Engineer: A phenylalanine on a target strand lies amid the hydrophobic side chains of this site. The target is a ricin B lectin domain-containing protein from Aspergillaceae, and the binder is a nanobody, numbered sequentially along its chain.

Target: MMRSYLLAGLFAALCTPTYGLVFHDRLTQEVDGSKLSVLHGVDAETSVKFGSRTDSQTAGWKFDTDGYSDDQAIITPLSSSSTLACAVGSKCKLDLDGHPQVYRVTRVDQTNPIFTLQDVETSLYVSRSSDLNLELTEEQSDSTHFQLEKITGNDA

Starting nanobody: QVQLVETGGGLVQAGGSLRLSCAASGRISDDTAMAWFRQAPGTEREFVALIISEDSTAYADSVKGRFVISRDNDKNMAYLQMNSLKSEDTAIYYCGADEDTSSYLGLYPENYDYWGQGTQVTVSS

The predicted pose of the binder on its target:
Amino acid sequence: MMRSYLLAGLFAALCTPTYGLVFHDRLTQEVDGSKLSVLHGVDAETSVKFGSRTDSQTAGWKFDTDGYSDDQAIITPLSSSSTLACAVGSKCKLDLDGHPQVYRVTRVDQTNPIFTLQDVETSLYVSRSSDLNLELTEEQSDSTHFQLEKITGNDA
Amino acid sequence: QVQLVETGGGLVQAGGSLRLSCAASGRISDDTAMAWFRQAPGTEREFVALIISEDSTAYADSVKGRFVISRDNDKNMAYLQMNSLKSEDTAIYYCGADEDTSSYLGLYPENYDYWGQGTQVTVSS
């Protein structure tokens, strides 16, 4: 039947791989009255930790949803192809290998742009550690709540 | 300061197609993000599609493969081509604009300061 072969969506199926957009944001938290950003590559090429810098080259992150749903992303530095990698029991770092880790990005506040980041495989939360690194935790807390902030002007 | 006007809504049978247009006036740059949201009665405004630049787009899972967003920067227009329409696509469709983002915040209606009046799309079975 002509209708069934059109309804098989041959045009749509051939044209509809899951495409997503790459978003650009800073990740911040308020820590003891100061806004700190998640920084990459400051102490070492693979380092990830909180600090006071706000420039996009050290504090800018890409959220790449291509190939995933709009709430799932690979998280990478703005200027790098490395990926945010968080293993249980270790601080998060940048992974230079080709095995990206996918995070579920979930809004948790209806008024403020506050999100959690969960490793899709383990469902554990990305969190600020006491030494201002990132780590995975089982439970939500203020340390798992990140504000997403736009990158504006020449920082983008 | 920016005015947005949606057109192209109407009544259509399931499986049909519609093309929505969003005309923007005022100061809109090529970097302005334009988005479509929709709202059915008793629900919150939900994300449908986003275009940041001519080749940078995102779609809600419920419309991927059926809807296509595009823009014409020379005419300050955004378009939503809606194919294979279903009854659950029935809603008022709103166009929003944000002058300053490739941000993840673009998926949320609170990000947008400028909205059109909306255009009704009704999909009959």

How do they meet?

Analyst: Every structure and change in binding here is computed, with none measured. That phenylalanine, target F23, touches binder L50, Y104 and L107. CDR2 covers target L21, while CDR3 reaches F115, R107 and K150.

Engineer: The first trial combines T57->V, A58->V, D100->W and Y108->N. What happens?

Analyst: In the binder, T57 grazes target G20 and L21, A58 rests on L21, D100 skims K150 and T152, and Y108 lies against R107 and F115. The variant is predicted to bind far worse. It has no reliable pose, and the four effects cannot be separated.

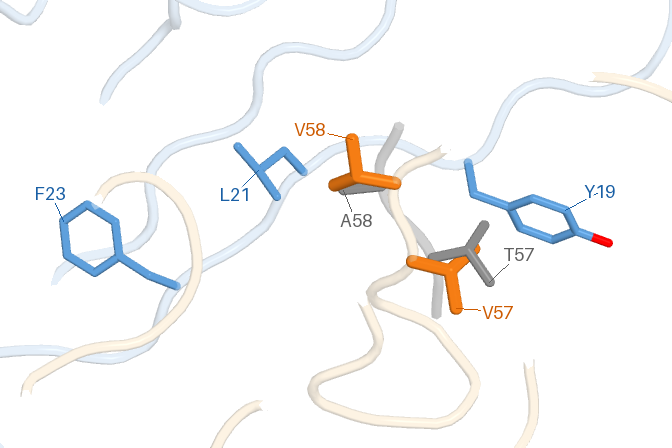
T57->V and A58->V near target Y19, L21 and F23, with old side chains gray, new ones orange and target residues blue. Dashes in these pictures mark polar contacts in a single prediction; the discussion ignores those that don't recur across predictions.

Engineer: What about Y59->R in CDR2?

Analyst: Y59 only brushes target D70. Predicted binding is essentially unchanged. Arginine stays peripheral, grazing P17, T18 and D70 without forming a salt bridge.

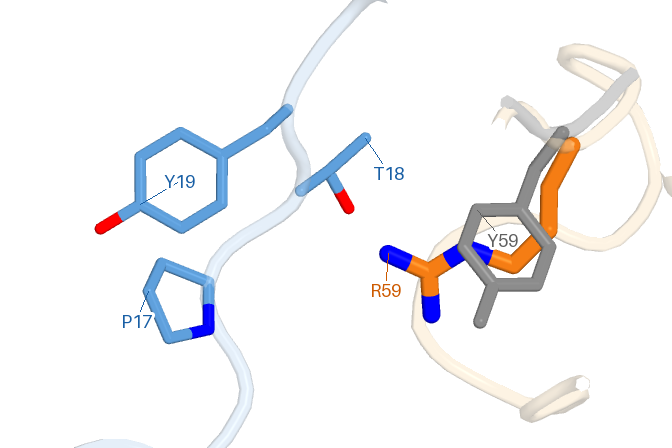
Y59->R beside target P17, T18 and Y19.

Engineer: And I28->T, I52->V, T57->I and L107->K together?

Analyst: I28 in CDR1 has no lasting contact, I52 touches target L21, T57 grazes G20 and L21, and L107 meets F23. The modelled interface improves, making this the incumbent. V52 keeps L21, and I57 forms backbone hydrogen bonds with G20 and L21. K107 keeps F23 while hydrogen-bonding to the D70 backbone, and framework D61 also engages D70. The added bonds may explain the gain, though no mutation can be singled out.

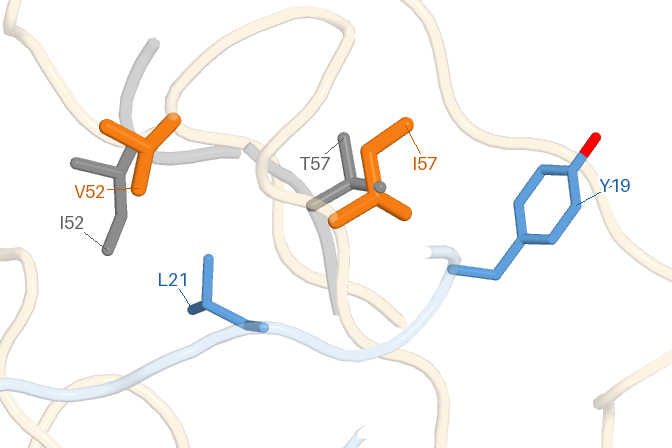
T57->I and I52->V near target Y19 and L21.

Engineer: How does Y59->R fare on this background?

Analyst: Y59 now leans on target Y19. The mutation is expected to help and joins the incumbent. Arginine barely reaches D70, so the contacts do not explain the gain, but a mutation's effect evidently can depend on its surroundings.

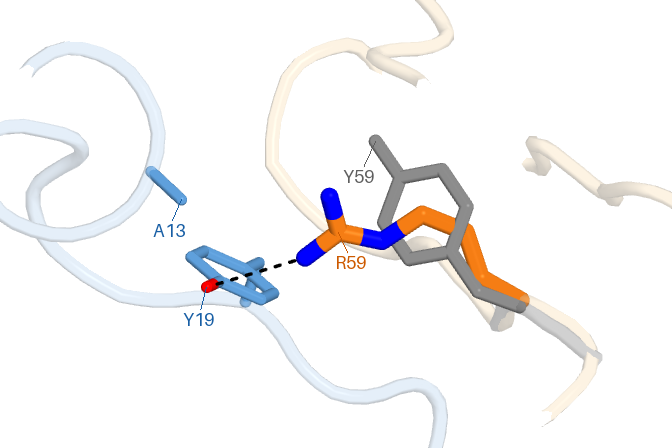
Y59->R with target A13 and Y19.

Engineer: Next, D55->S, Y104->H, L105->I and K107->L?

Analyst: D55 skims target Y19. Y104 nestles among F23, V105, F115 and L148, its backbone bonded to D25. L105 touches P113, F115 and K150, and K107 holds F23 and D70. The set is computed to be highly unfavorable. No dependable pose emerges, possibly because the neighbors at 104 and 105 both lose their hydrophobic fit.

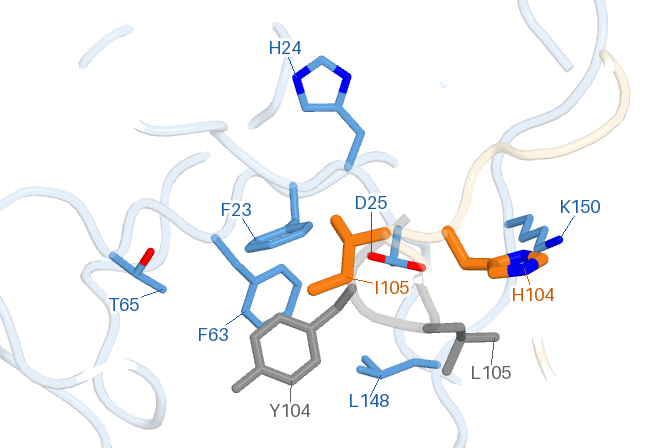
Y104->H and L105->I near target F23, D25, L148 and K150.

Engineer: What does L105->H do alone?

Analyst: The leucine sits against target P113, F115 and K150. The modelled interface deteriorates sharply. Histidine keeps P113 and K150, touches L148 and bonds to its backbone, but loses F115. A new hydrogen bond apparently cannot replace leucine's nonpolar fit.

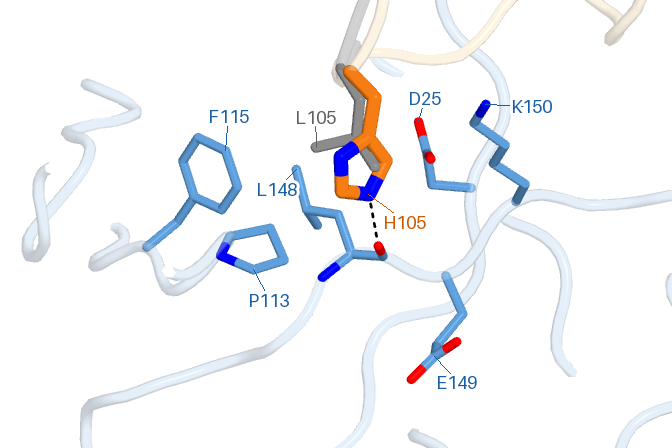
L105->H among target P113, F115, L148 and K150.

Engineer: How about I57->L, T101->A, S102->A and Y104->K?

Analyst: I57 pairs its backbone with target L21, and T101 brushes I151. S102 touches L21 and pairs with the H24 backbone, while Y104 fills its hydrophobic hollow. These mutations are predicted to impair binding severely. The pose is uncertain; burying lysine's charge is one plausible cause.

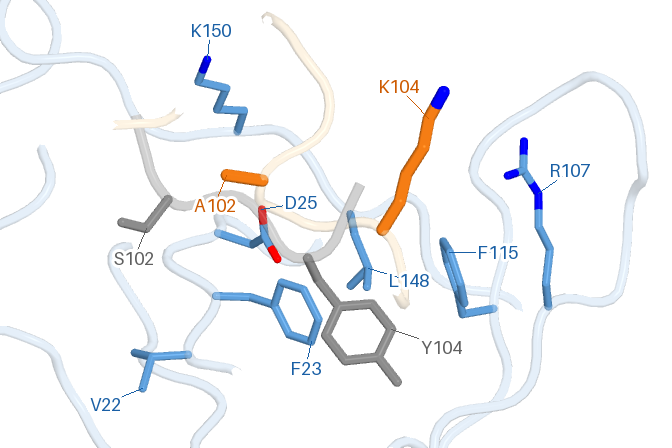
Y104->K and S102->A near target V22, F23, D25 and F115.

Engineer: And Y108->K by itself?

Analyst: The tyrosine lies against target R107 and F115. Replacing it is expected to hurt greatly. With no trustworthy pose, I can only infer that lysine loses the ring's packing and brings positive charge near R107.

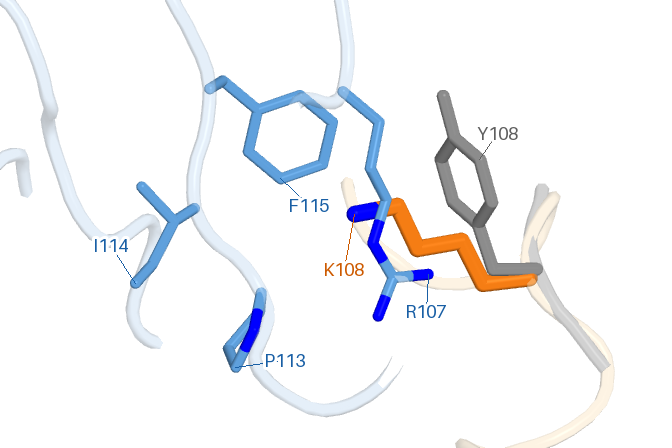
Y108->K beside target R107, P113 and F115.

Engineer: What of S56->H, I57->D, S103->K and Y108->W?

Analyst: S56 grazes target L21, and I57 bonds to its backbone. S103 hydrogen-bonds to D25 and touches K150, while Y108 covers R107 and F115. This variant is predicted to bind much worse. No clear pose results. Lysine beside K150 or an oversized tryptophan could contribute, but neither is isolated.

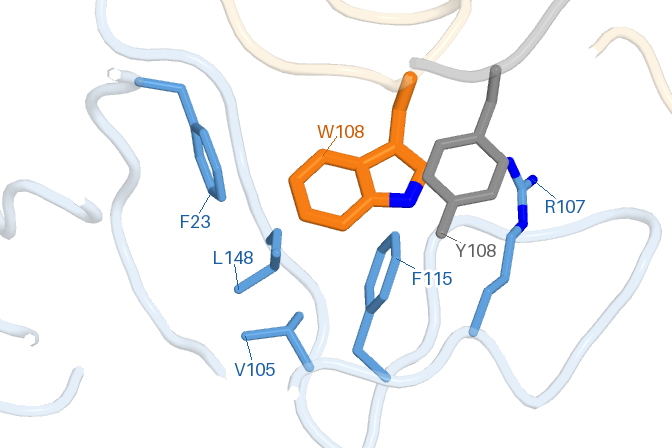
Y108->W near target F23, R107 and F115.

Engineer: Suppose CDR3 takes D100->Y, Y104->T, L105->F and Y108->H?

Analyst: D100 now forms a salt bridge with target K150, and the other three all contact F115. The combination is computed to be strongly unfavorable. Its placement is unresolved, perhaps because it removes a charge pair while reshaping the hydrophobic cluster.

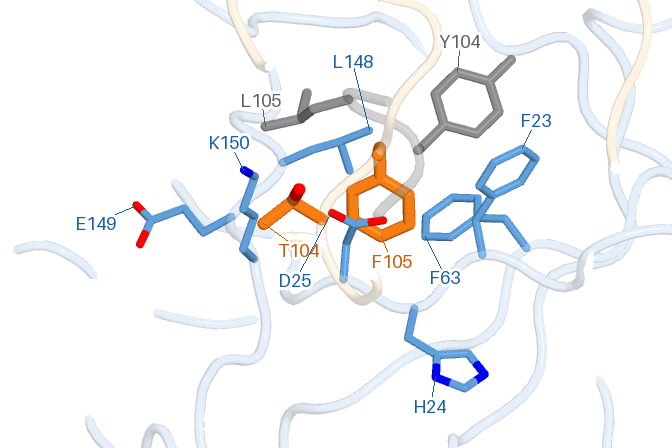
L105->F and Y104->T near target F23, F63, L148 and K150.

Engineer: Then S56->I, I57->L, D98->Q and Y104->L?

Analyst: S56 and I57 adjoin target L21, D98 makes a salt bridge with K150, and Y104 occupies the hollow by F23. Together they are expected to hurt badly. There is no credible pose. Leucine may underfill the tyrosine's space, though the other mutations could be responsible.

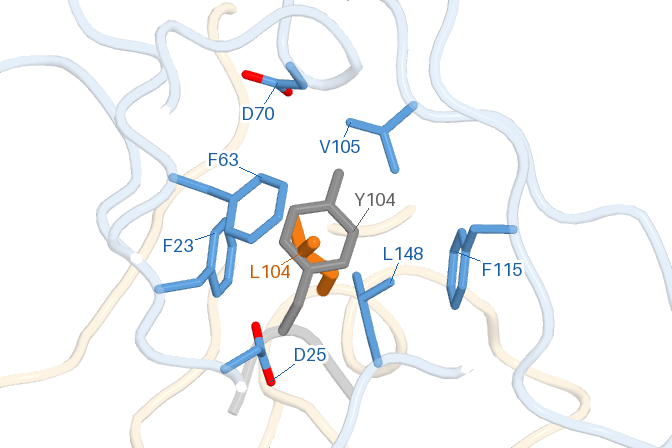
Y104->L among target F23, V105, F115 and L148.

Engineer: What does Y108->N do without other mutations?

Analyst: Again, the starting point is a ring against target R107 and F115. Asparagine is predicted to impair binding heavily. The pose is lost, as with lysine, suggesting that the broad aromatic face matters. This mutation could also account for the first trial's result.

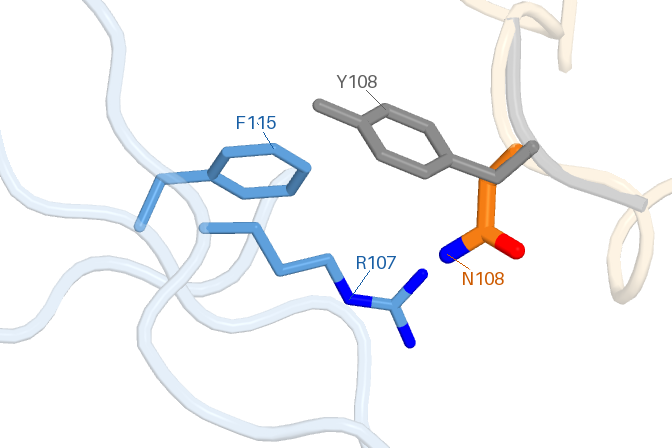
Y108->N beside target R107 and F115.

Engineer: And S56->L in CDR2?

Analyst: The serine scarcely touches target L21. The modelled interface deteriorates substantially. Leucine does settle against L21, but binder L50 and V52 lose it, so the larger side chain probably displaces useful packing. Added contacts from Y104 to F63 and D70 do not compensate.

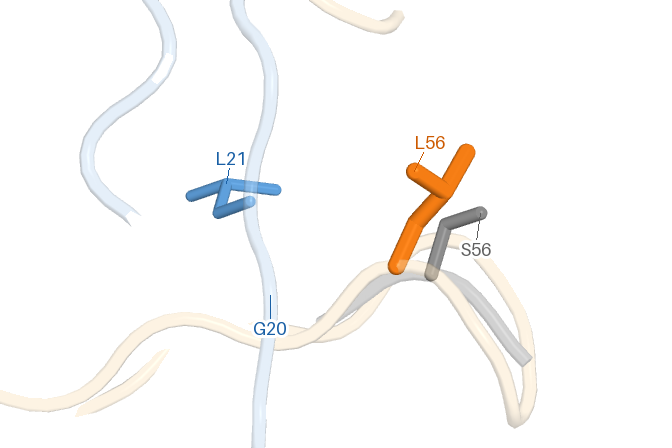
S56->L next to target G20 and L21.

Engineer: What about its neighbor, D55->G?

Analyst: D55 makes only glancing contact with target Y19. The variant is predicted to bind better and becomes the incumbent. Glycine still just skims Y19, but S56 now rests on L21, while L50 loses F23 and D100 loses its packing against K150. Glycine's backbone freedom may let CDR2 settle more comfortably.

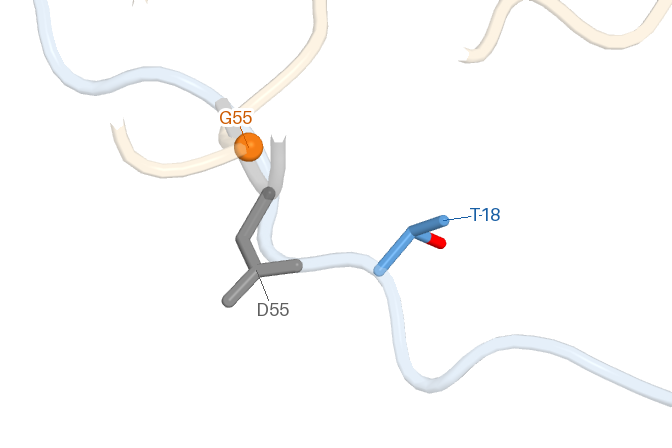
D55->G near target T18.

Engineer: How does I57->H compare?

Analyst: I57 now touches target T18 and pairs its backbone with Y19 and L21. The mutation is computed to be unfavorable. Histidine leans on Y19 and keeps only the L21 pairing. L50 regains F23, but S56 loses L21 and A58 loses F23. Isoleucine's branched shape may better support the extended backbone.

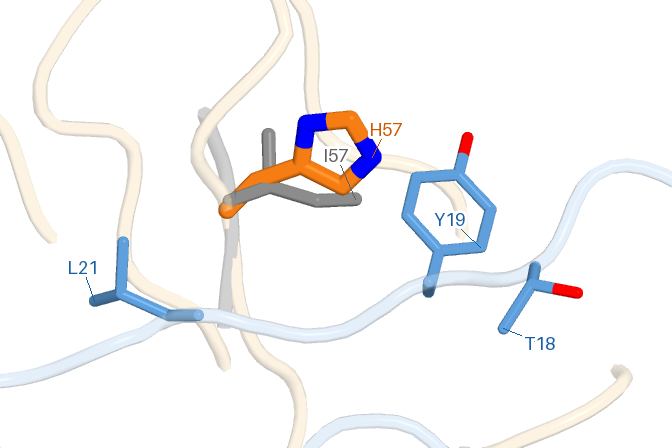
I57->H beside target T18, Y19 and L21.

Engineer: And N111->L in CDR3?

Analyst: N111 hydrogen-bonds to target K150. Leucine is expected to hurt considerably. No convincing pose remains, presumably because a hydrocarbon side chain cannot accept that bond.

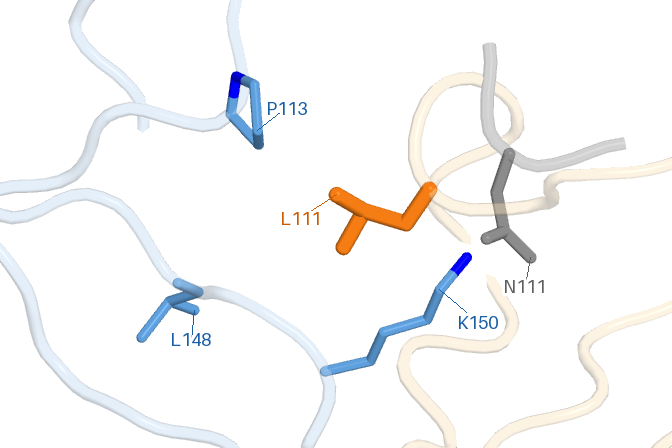
N111->L near target P113, L148 and K150.

Engineer: What happens with D98->Q alone?

Analyst: D98 pairs its charge with target K150. The variant is predicted to bind far worse. Glutamine still hydrogen-bonds to K150, and T101 gains a bond to the I151 backbone, but S56, I57 and A58 each lose contact with part of the target. The negative charge seems important, and its loss may also explain the earlier combination containing D98->Q.

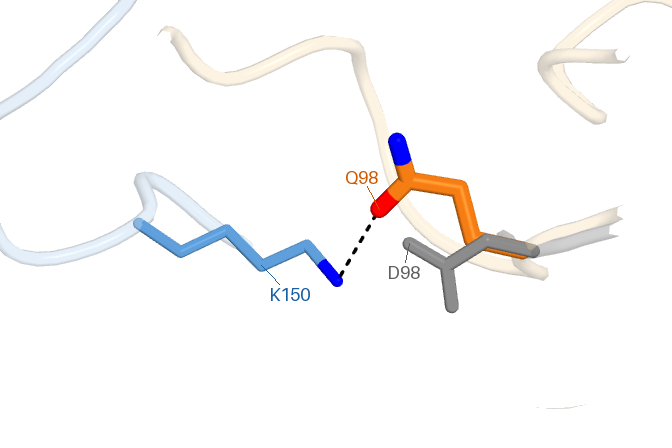
D98->Q beside target K150.

Engineer: Which design is best overall?

Analyst: The incumbent carrying I28->T, I52->V, D55->G, T57->I, Y59->R and L107->K. It is predicted to bind far better than the start, with a confidently modelled interface.

Its sequence: QVQLVETGGGLVQAGGSLRLSCAASGRTSDDTAMAWFRQAPGTEREFVALIVSEGSIARADSVKGRFVISRDNDKNMAYLQMNSLKSEDTAIYYCGADEDTSSYLGKYPENYDYWGQGTQVTVSS

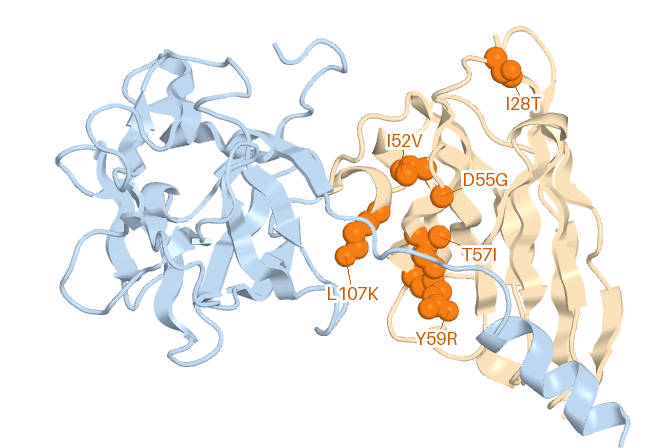
The final complex, with the target pale blue, the binder pale orange and side chains that differ from the start as orange spheres.

Engineer: So what does this target want from a binder?

Analyst: The predictions favor hydrophobic CDR3 packing around target F115: leucine at binder 105 and tyrosine at 108. Y104 fills the adjoining hollow by F23, although it is never mutated alone. Target K150 favors polar partners, with acidic D98 and hydrogen-bonding N111. Binder E110 pairs with target R107, and K107 spans F23 and the D70 backbone, though their separate contributions are unknown.

Along the target loop from T18 to L21, the predictions favor flexible glycine at binder 55, small serine at 56 and isoleucine at 57 with its backbone paired. Arginine at 59 is favored only in context. They argue against bulk at 56, histidine at 57 or 105, losing the ring at 108, and removing either the charge at 98 or the hydrogen bond at 111.